# Refining an Antibody Fv Against an SH3-Binding Glutamic Acid-Rich-Like Protein

## The starting design

The target was SH3 domain-binding glutamic acid-rich-like protein 3 from Neopterygii, and the binder was an antibody Fv with a heavy (VH) and a light (VL) variable domain. Both the structures and the outcomes below are computed, so real experiments might show different binding effects from these model predictions.

Target sequence: MALTIYYSSVSGSREVKQQQTEIFQYLDSMKMKYKALDIAVSNDIKQEMRQKTGNPTAMPPQIFNGEVYCGDYAIFFQALEDRKADEFFKASSSKSSTAFC

Starting VH and VL sequences: VH: QVQLVQSGGEVKKPGASVKVSCKASGYILSLRSASWVRQAPGQGLEWMGWIDTLYNKQKYAQKVQGRVSMTIDTHTSTANMELRSLRSDDTAVYYCAKLSRLKSSSGYFYHIDVWGQGTTVTVSS VL: DVVMTQSPLSLPVTLGQPASISCRSSQSLVNSDGDNLLSWFQQRPGQSPRRLIYKASERASGVPDRFSGSGSGTDFTLKISRVEAEDVGVYYCMQYLQSTTTFGGGTKVEIK

Structure prediction before any mutation:
Amino acid sequence: MALTIYYSSVSGSREVKQQQTEIFQYLDSMKMKYKALDIAVSNDIKQEMRQKTGNPTAMPPQIFNGEVYCGDYAIFFQALEDRKADEFFKASSSKSSTAFC
Amino acid sequence: QVQLVQSGGEVKKPGASVKVSCKASGYILSLRSASWVRQAPGQGLEWMGWIDTLYNKQKYAQKVQGRVSMTIDTHTSTANMELRSLRSDDTAVYYCAKLSRLKSSSGYFYHIDVWGQGTTVTVSS
Amino acid sequence: DVVMTQSPLSLPVTLGQPASISCRSSQSLVNSDGDNLLSWFQQRPGQSPRRLIYKASERASGVPDRFSGSGSGTDFTLKISRVEAEDVGVYYCMQYLQSTTTFGGGTKVEIK
Repeated sequence: MALTIYYSSVSGSREVKQQQTEIFQYLDSMKMKYKALDIAVSNDIKQEMRQKTGNPTAMPPQIFNGEVYCGDYAIFFQALEDRKADEFFKASSSKSSTAFC
Repeated sequence: QVQLVQSGGEVKKPGASVKVSCKASGYILSLRSASWVRQAPGQGLEWMGWIDTLYNKQKYAQKVQGRVSMTIDTHTSTANMELRSLRSDDTAVYYCAKLSRLKSSSGYFYHIDVWGQGTTVTVSS
Repeated sequence: DVVMTQSPLSLPVTLGQPASISCRSSQSLVNSDGDNLLSWFQQRPGQSPRRLIYKASERASGVPDRFSGSGSGTDFTLKISRVEAEDVGVYYCMQYLQSTTTFGGGTKVEIK
């Protein structure tokens, strides 16, 4: 598992800050390893996020496992509520009940 | 363990407004959906409306449409319901409830999973 | 709106005996996936409601297995296999197929 979280350290949106905090707190509480990339550091990082999601207006936070897009906050939230966090972080095109990310 | 704790009881006069708050705790995710249900003395449960800030959707019961506002502050994990232009028949216990989403091929369906303890609102002249 | 009709309105029961509560909807509660979108709630005297059953037959976490839900379409039943003293209260059904959710009128369970 090679998790990457695109986030913004300088978001003026209280909602975005809360979403990012919840993702990081979850990953930390589960002792999951991840890399955090701050889109505020460079426009190249922001464009990388948008290219990888395939959405030219994508906003942080965005969650990846390697080159596989896991989802945004809404998909993450729904997966946790459904008790399908493992499938979310391991999402793949597999037909198995376990999704890979 | 999600728990919903509501604000204290209130006594209001006809024509006033009331704001009932409902704070969620017990999990790291903040509250993003809630339903409001009231119960007049000796009566059954009456649905007032629901809000979902994850998908930016809401619905109000027609009986209270135009007098009710529902919001969620995700930073404090607090749902708020305001009922305006109070009448004596608004006297009730007001419950908040957390929604769960059932994903379906045709969209999402919202069912109640956890209830708050209730807030008594008395409207009397 | 979907009208939910419960019967009986009052149900006196003997401790240790079974109880059965009926809920009927004015239209089918089956969604496109075949799920019946009906919940059952228990409200003990002086308390807030708690969820017992969702999707007509799925028991919520922490609910004793003496509670069971059945039925489909428009006719639904909540059963208590062996009534205990703590089961006194009012039971409500609720449909959530429509965005305008509606409750049944309630069934009061009391010990004879």

Residues are numbered sequentially along each chain, not by an antibody scheme.

In the starting model, VH made all the listed contacts, and they fell on helical residues of the target. In CDR-H1, VH Ile28 lay against target Gln25 and Tyr26, while VH Leu29 sat among target Glu22, Phe76, Phe77 and Leu80. VH Ser30 hydrogen-bonded to target Glu22. VH Arg32 formed salt bridges with target Glu15 and Glu22 and also engaged Tyr73 and Phe77. VH Leu54, in CDR-H2, covered target Tyr73, Ala74 and Phe77. In CDR-H3, VH Lys98 and Arg101 paired with target Glu81. Framework residues VH Thr74 and His75 reached target Glu15 and Arg14.

Each variant below was compared with the parent sequence, meaning the best design so far.

## 1. Ile28Val with Arg101Tyr

This variant shortened VH Ile28 in CDR-H1, which touched target Gln25 and Tyr26, and replaced VH Arg101 in CDR-H3, which lay against Gln78 and paired with Glu81. Predicted binding was reduced, so the parent sequence stayed as it was. The binder settled in a different pose: Val28 met target Arg83, and Tyr101 met Ala74, Phe77 and Gln78. Tyrosine cannot replace arginine's positive charge near Glu81, which may have contributed, though the two substitutions were not separated.

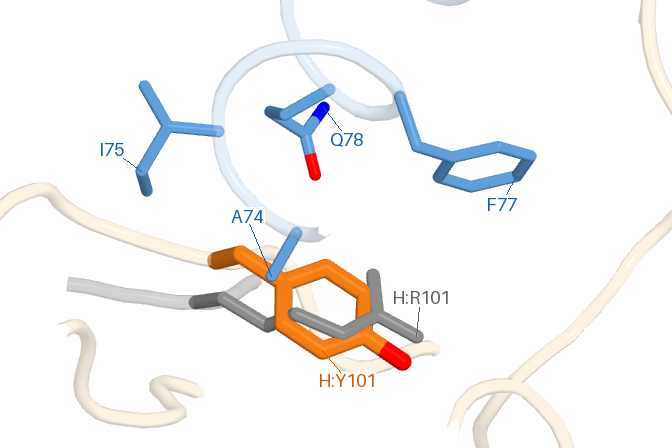
VH Arg101Tyr, with the old side chain in gray, the new one in orange and target residues Ala74, Ile75, Phe77 and Gln78 in blue. These views use one predicted model apiece and draw its polar contacts as dashes; a bond that most other predictions lack is treated as absent in the text.

## 2. Leu54Lys with Tyr108Trp

VH Leu54 in CDR-H2 covered target Tyr73, Ala74 and Phe77; VH Tyr108 in CDR-H3 had no lasting contact with the target. With lysine and tryptophan in their places, predicted affinity fell sharply, and the parent sequence was kept. The model could not place this variant reliably, so no new contacts can be described. Lysine's charge probably suited the largely nonpolar patch under position 54 poorly, but Trp108 may have played a part.

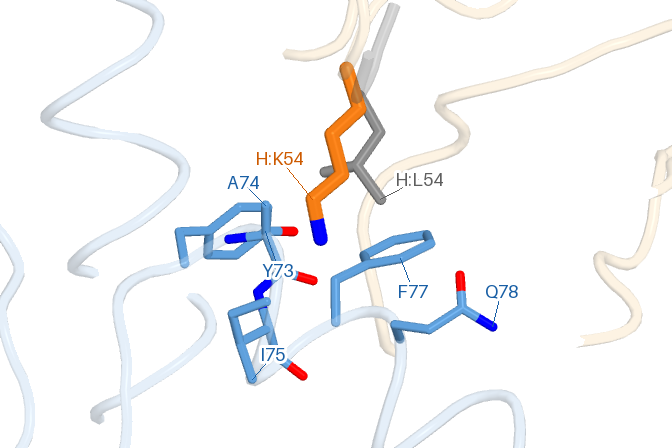
VH Leu54Lys beside target Tyr73, Ala74, Ile75, Phe77 and Gln78, laid onto the earlier pose.

## 3. Arg32Tyr, Leu54Ser and Tyr108Asn

Here VH Arg32, the CDR-H1 residue bridging target Glu15 and Glu22, became tyrosine. VH Leu54, over target Tyr73, Ala74 and Phe77, became serine, and the non-contacting VH Tyr108 became asparagine. The combination was predicted to be very harmful and was dropped. Its placement was too uncertain to read contacts from. Losing a positive charge opposite two glutamates is a likely factor, but the substitutions cannot be told apart.

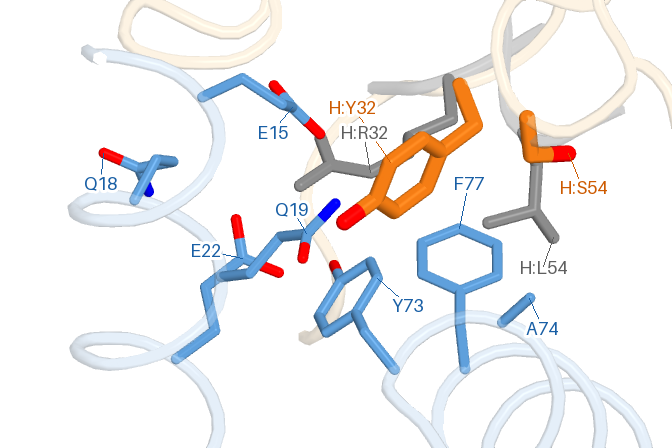
VH Arg32Tyr and Leu54Ser near target Glu15, Gln18, Gln19, Glu22, Tyr73, Ala74 and Phe77, laid onto the earlier pose.

## 4. Tyr27Met, Arg32Tyr and Leu54Pro

VH Tyr27, at the start of CDR-H1, only grazed target Leu80 before methionine replaced it. Arg32Tyr again removed the partner of target Glu15 and Glu22, and Leu54Pro altered the residue over Tyr73, Ala74 and Phe77. Predicted binding was much weaker, leaving the parent sequence in place. The model again gave no dependable arrangement. The missing charge at position 32 may have mattered here too, although any of the three could have contributed.

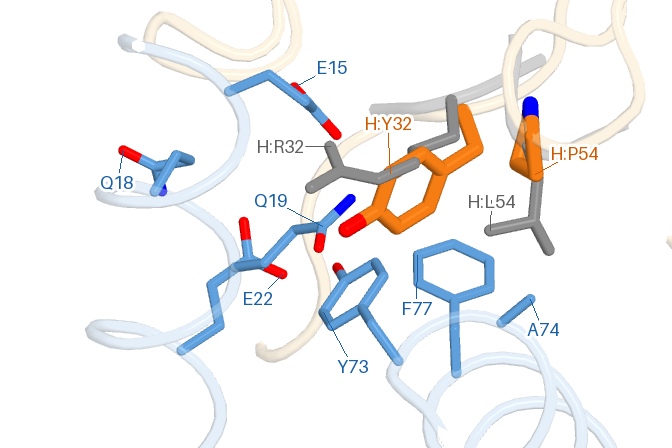
VH Arg32Tyr and Leu54Pro near target Glu15, Gln18, Gln19, Glu22, Tyr73, Ala74 and Phe77, laid onto the earlier pose.

## 5. Leu54Arg

A single substitution tested VH position 54 alone, exchanging the leucine that lay on target Tyr73, Ala74 and Phe77 for arginine. Predicted affinity fell steeply, and the substitution was not carried forward. No trustworthy contacts were modelled for Arg54. Because nothing else changed, the loss belongs to this position; a long, charged side chain was probably a poor match for a surface that had held leucine.

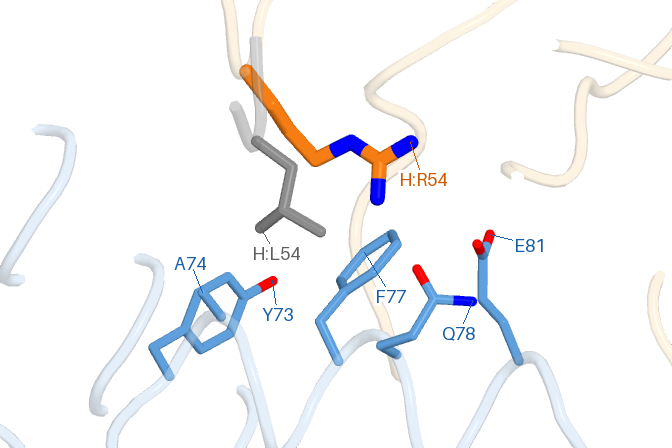
VH Leu54Arg with target Tyr73, Ala74, Phe77, Gln78 and Glu81.

## 6. Leu29Pro, Leu54Gln and Arg101Lys

VH Leu29 in CDR-H1 nestled among target Glu22, Phe76, Phe77 and Leu80, and proline replaced it. Glutamine took the place of VH Leu54 over Tyr73, Ala74 and Phe77, while lysine replaced VH Arg101, the partner of Gln78 and Glu81. Together they were predicted to be strongly harmful, so the parent sequence stood. The modelled interface was not reliable. Arg101Lys kept the positive charge, so the two leucine replacements are the likelier causes, though this is not proven.

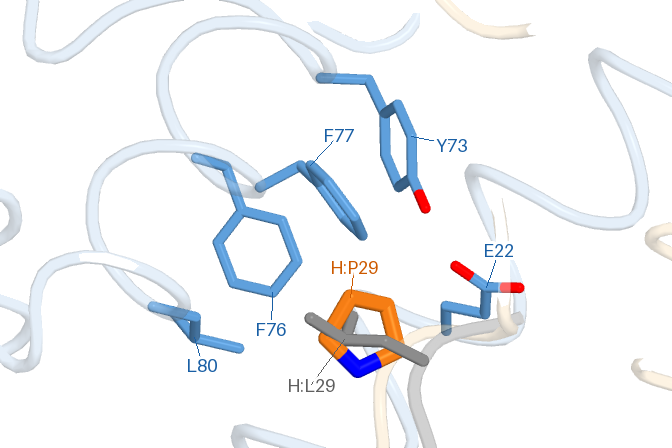
VH Leu29Pro near target Glu22, Tyr73, Phe76, Phe77 and Leu80.

## 7. Tyr27Arg, Ser30Asn and Tyr108Lys

VH Tyr27 brushed target Leu80, VH Ser30 hydrogen-bonded to target Glu22, and VH Tyr108 had no lasting contact. They became arginine, asparagine and lysine. Predicted binding was improved, and all three substitutions entered the parent sequence. Arg27 formed a salt bridge with target Glu81, Asn30 kept a backbone hydrogen bond to Glu22 and lay against it, and Lys108 still touched nothing steadily. The new pairing of opposite charges at Arg27 is a plausible source of the gain, but the three were never tested apart.

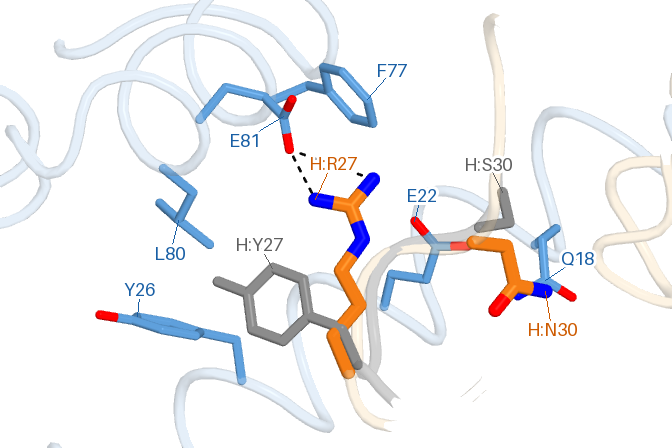
VH Ser30Asn and Tyr27Arg near target Gln18, Glu22, Tyr26, Phe77, Leu80 and Glu81.

## 8. Arg27Glu, Arg32Lys and Leu99Gly

This variant reversed the charge of VH Arg27, the partner of target Glu81. It also swapped VH Arg32, bound to Glu15 and Glu22, for lysine, and trimmed VH Leu99, a CDR-H3 residue without steady contact, to glycine. Predicted binding was far weaker, and the parent sequence did not change. No firm placement emerged. Glutamate at position 27 would probably have repelled target Glu81, but the other changes may have contributed.

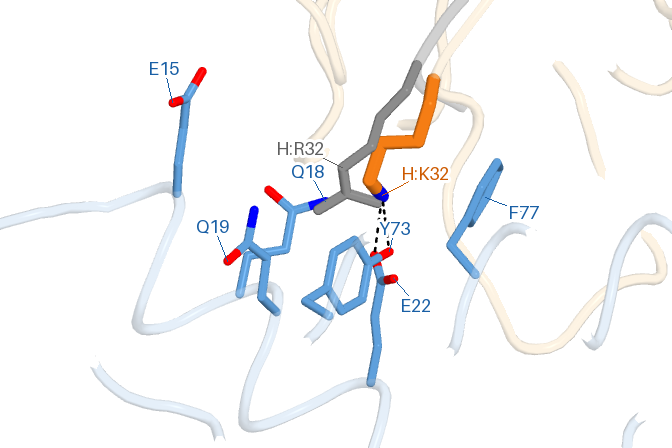
VH Arg32Lys near target Glu15, Gln18, Gln19, Glu22, Tyr73 and Phe77.

## 9. Arg27Tyr, Leu29Ile and Arg32Gln

Position 27 returned to tyrosine, giving up the salt bridge with target Glu81. VH Leu29, among target Phe76, Phe77 and Leu80, became isoleucine, and VH Arg32, facing Glu15 and Glu22, became glutamine. A large drop in predicted affinity followed, and none of the three was retained. The model settled on no credible interface. Two positive charges facing acidic residues had gone, which probably hurt; the effect of isoleucine remains unclear.

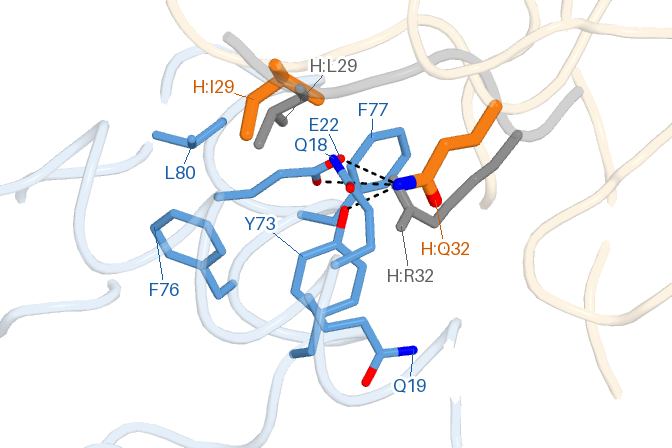
VH Leu29Ile and Arg32Gln near target Gln18, Gln19, Glu22, Tyr73, Phe76, Phe77 and Leu80.

## 10. Leu54Arg in the updated parent

The substitution at VH Leu54 was repeated now that the parent sequence carried Arg27, Asn30 and Lys108. Leucine still covered target Tyr73, Ala74 and Phe77. Arginine was again predicted to be very harmful, and Leu54 remained. As before, its contacts could not be modelled with confidence. The new surroundings had not made this patch tolerant of a charged side chain, it seems.

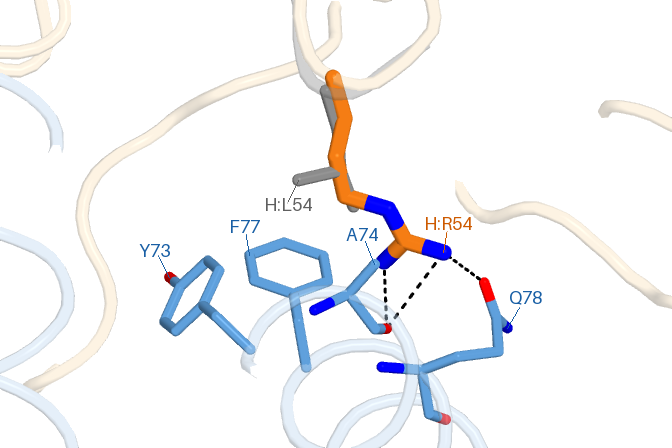
VH Leu54Arg with target Tyr73, Ala74, Phe77 and Gln78.

## 11. Asn30Leu and Lys103Tyr in VH, Val30Leu in VL

VH Asn30 touched target Glu22 and hydrogen-bonded to it through its backbone. VH Lys103 in CDR-H3 and VL Val30 in CDR-L1 had no steady target contact. With all three replaced, predicted binding was greatly reduced, and the parent sequence carried on. The variant's pose was not dependable. Leucine offers no polar group to the charged Glu22, a possible reason, but the other two changes cannot be excluded.

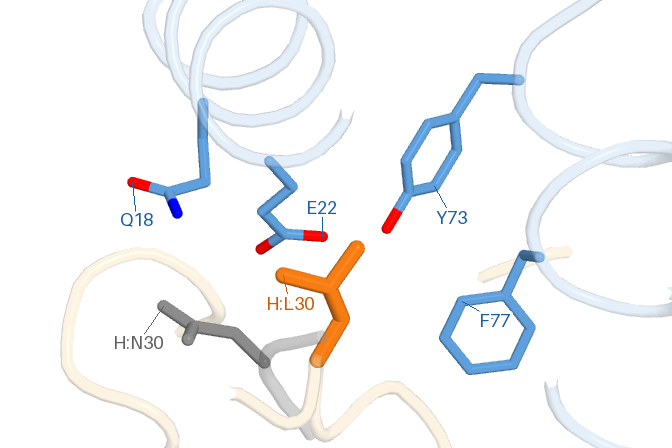
VH Asn30Leu near target Gln18, Glu22, Tyr73 and Phe77, laid onto the earlier pose.

## 12. Ile28Val, Arg32Lys and Tyr55Arg

VH Ile28 lay against target Glu22, Gln25 and Tyr26, VH Arg32 bridged Glu15 and Glu22, and VH Tyr55 in CDR-H2 only skimmed Ala74. Valine, lysine and arginine replaced them. Predicted affinity fell heavily, and the parent sequence was unchanged. This time the contacts could be read: Val28 lost Glu22, Lys32 kept Glu22, Tyr73 and Phe77 but lost Glu15, and Arg55 gained a hydrogen bond to Gln78. VH Thr74 also lost its bond to Glu15. The weaker hold on Glu15 may explain part of the drop, though its size is surprising.

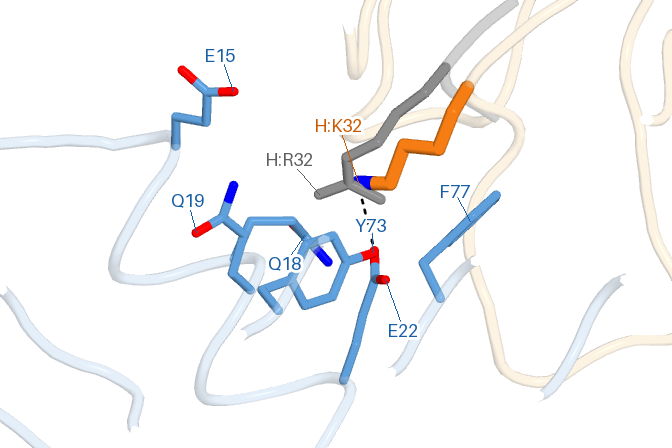
VH Arg32Lys near target Glu15, Gln18, Gln19, Glu22, Tyr73 and Phe77.

## 13. Leu54Met with Asp113Glu

Methionine replaced VH Leu54 over target Tyr73, Ala74 and Phe77, and glutamate replaced VH Asp113, a CDR-H3 residue without steady contact. Predicted binding was stronger, and both substitutions joined the parent sequence. Met54 kept all three of leucine's contacts, as might be expected of another flexible, nonpolar side chain. Glu113 came near target Glu81, a pairing of like charges that would not be expected to help. The contacts therefore do not explain the gain.

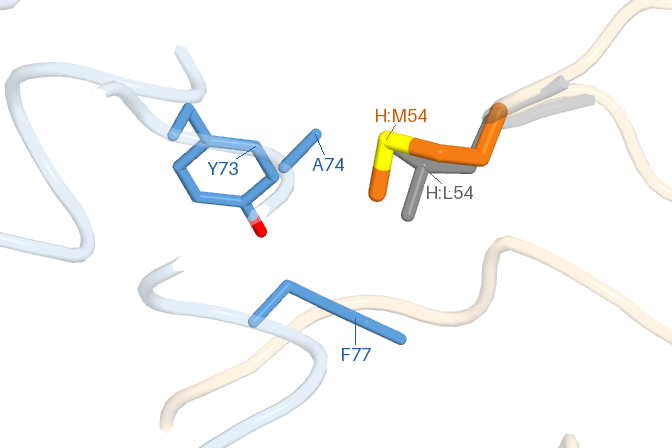
VH Leu54Met with target Tyr73, Ala74 and Phe77.

## 14. Ser100Arg

VH Ser100 in CDR-H3 just reached target Glu81, and arginine took its place. Predicted affinity rose, and Arg100 became part of the parent sequence. Its side chain hydrogen-bonded to the backbone of target Glu81, rested against that residue and formed a salt bridge with Asp82. Neighboring VH Arg101 lost its packing against Gln78. As the only substitution, Arg100 can take the credit, probably because its positive charge suited this acidic pair.

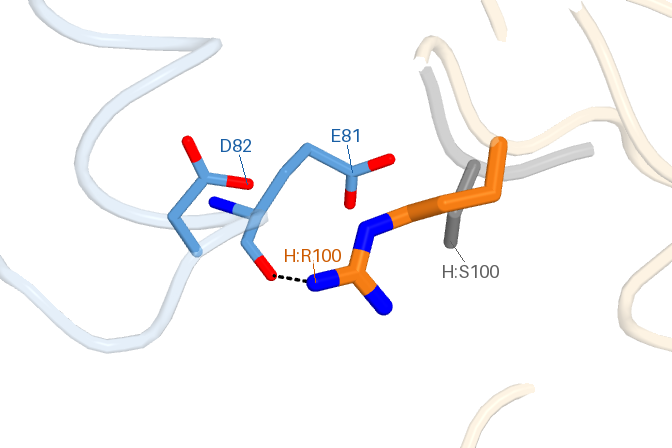
VH Ser100Arg with target Glu81 and Asp82.

## 15. Leu29Lys

This variant put lysine in place of VH Leu29, which touched target Phe76, Phe77 and Leu80. It was predicted to be severely harmful, and leucine was kept. The binder shifted, and Lys29 found no steady partner. VH Arg27 lost its salt bridge with Glu81, and VH Ile28 lost Glu22 and Gln25, while Asn30 gained contact with Phe77. A charged side chain was probably unsuited to this nonpolar site.

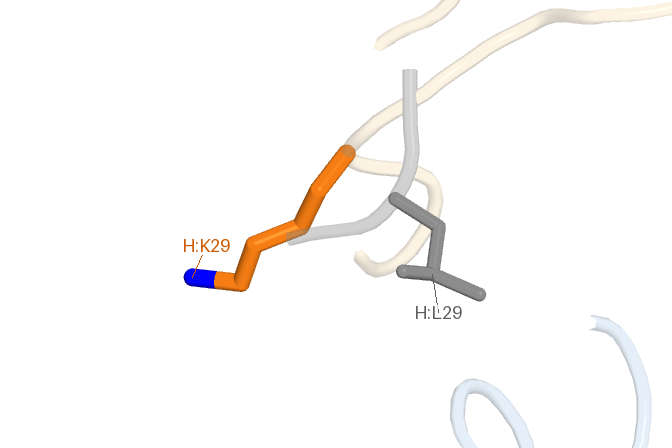
VH Leu29Lys, with the old binder laid onto the new pose and no target residue close enough to be drawn.

## 16. Arg32Asn

VH Arg32, with its salt bridges to target Glu15 and Glu22 and its contacts with Tyr73 and Phe77, was exchanged for asparagine. Predicted binding was drastically weaker, so Arg32 stayed. The pose moved, Asn32 touched only Phe77, and VH Ile28 lost Glu22. Asparagine is shorter and uncharged, so it could not replace the salt bridges, the likely reason for the loss.

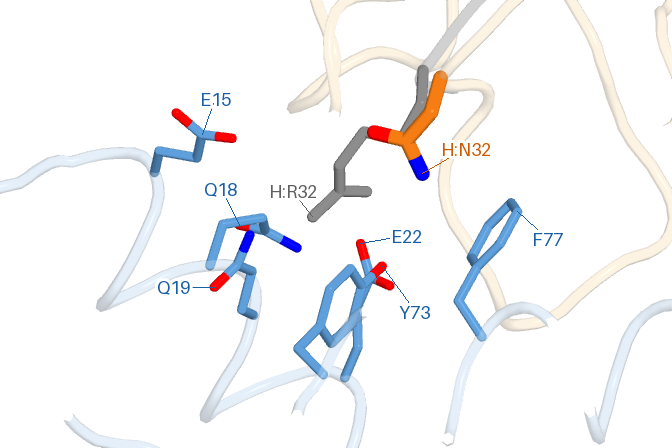
VH Arg32Asn near target Glu15, Gln18, Gln19, Glu22, Tyr73 and Phe77.

## 17. Ile28Glu, Met54Asp and Lys98His

VH Ile28 lay on target Glu22, Gln25 and Tyr26, Met54 on Tyr73, Ala74 and Phe77, and Lys98 paired with Glu81. Glutamate, aspartate and histidine replaced them. Predicted binding was far poorer, and the parent sequence was left intact. No reliable contacts could be assigned. Adding negative charge to a binder facing so many acidic residues was probably unfavorable, but the three effects were not separated.

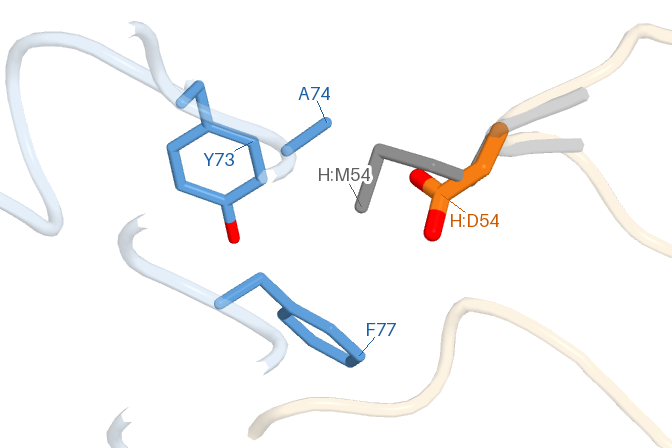
VH Met54Asp near target Tyr73, Ala74 and Phe77, laid onto the earlier pose.

## The best design

The best design was the parent sequence after Ser100Arg. It differed from the start by Tyr27Arg, Ser30Asn, Leu54Met, Ser100Arg, Tyr108Lys and Asp113Glu, all in VH, and its predicted binding was much stronger.

Final VH and VL sequences: VH: QVQLVQSGGEVKKPGASVKVSCKASGRILNLRSASWVRQAPGQGLEWMGWIDTMYNKQKYAQKVQGRVSMTIDTHTSTANMELRSLRSDDTAVYYCAKLRRLKSSSGKFYHIEVWGQGTTVTVSS VL: DVVMTQSPLSLPVTLGQPASISCRSSQSLVNSDGDNLLSWFQQRPGQSPRRLIYKASERASGVPDRFSGSGSGTDFTLKISRVEAEDVGVYYCMQYLQSTTTFGGGTKVEIK

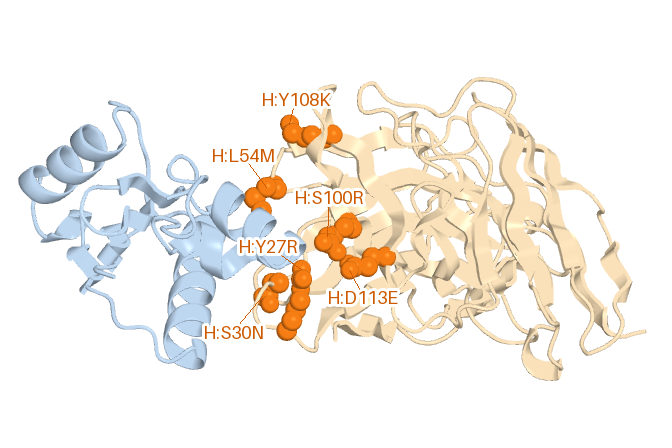
The whole final complex, with the target in pale blue, the binder in pale orange and the side chains that differ from the start as orange spheres.

## What this target wants from a binder

The predictions favor a VH that pairs nonpolar side chains with well-placed positive charges. Position 54 wants a flexible nonpolar residue against target Tyr73, Ala74 and Phe77: leucine and methionine both served, while arginine failed alone in two parents. Position 29 wants leucine beside Phe76, Phe77 and Leu80. Lysine failed there alone; proline and isoleucine failed only in company, so their own effects are uncertain.

Arginine is favored at position 32, facing Glu15 and Glu22. Asparagine failed alone, and tyrosine, lysine and glutamine appeared only in combinations that lost. Arginine at position 100 is the clearest gain, meeting Glu81 and Asp82. Arginine at position 27 also looks useful opposite Glu81, though it arrived with other changes. Lysine at 98 and arginine at 101 are sensible to keep, on less direct evidence.

Isoleucine at 28 and asparagine at 30 belong to the best design, but neither was tested alone. The main things to avoid are charged side chains at 29 and 54 and the loss of arginine at 32. Negative charge near the target's glutamates also looks risky, although Glu113 was tolerated within an improved pair.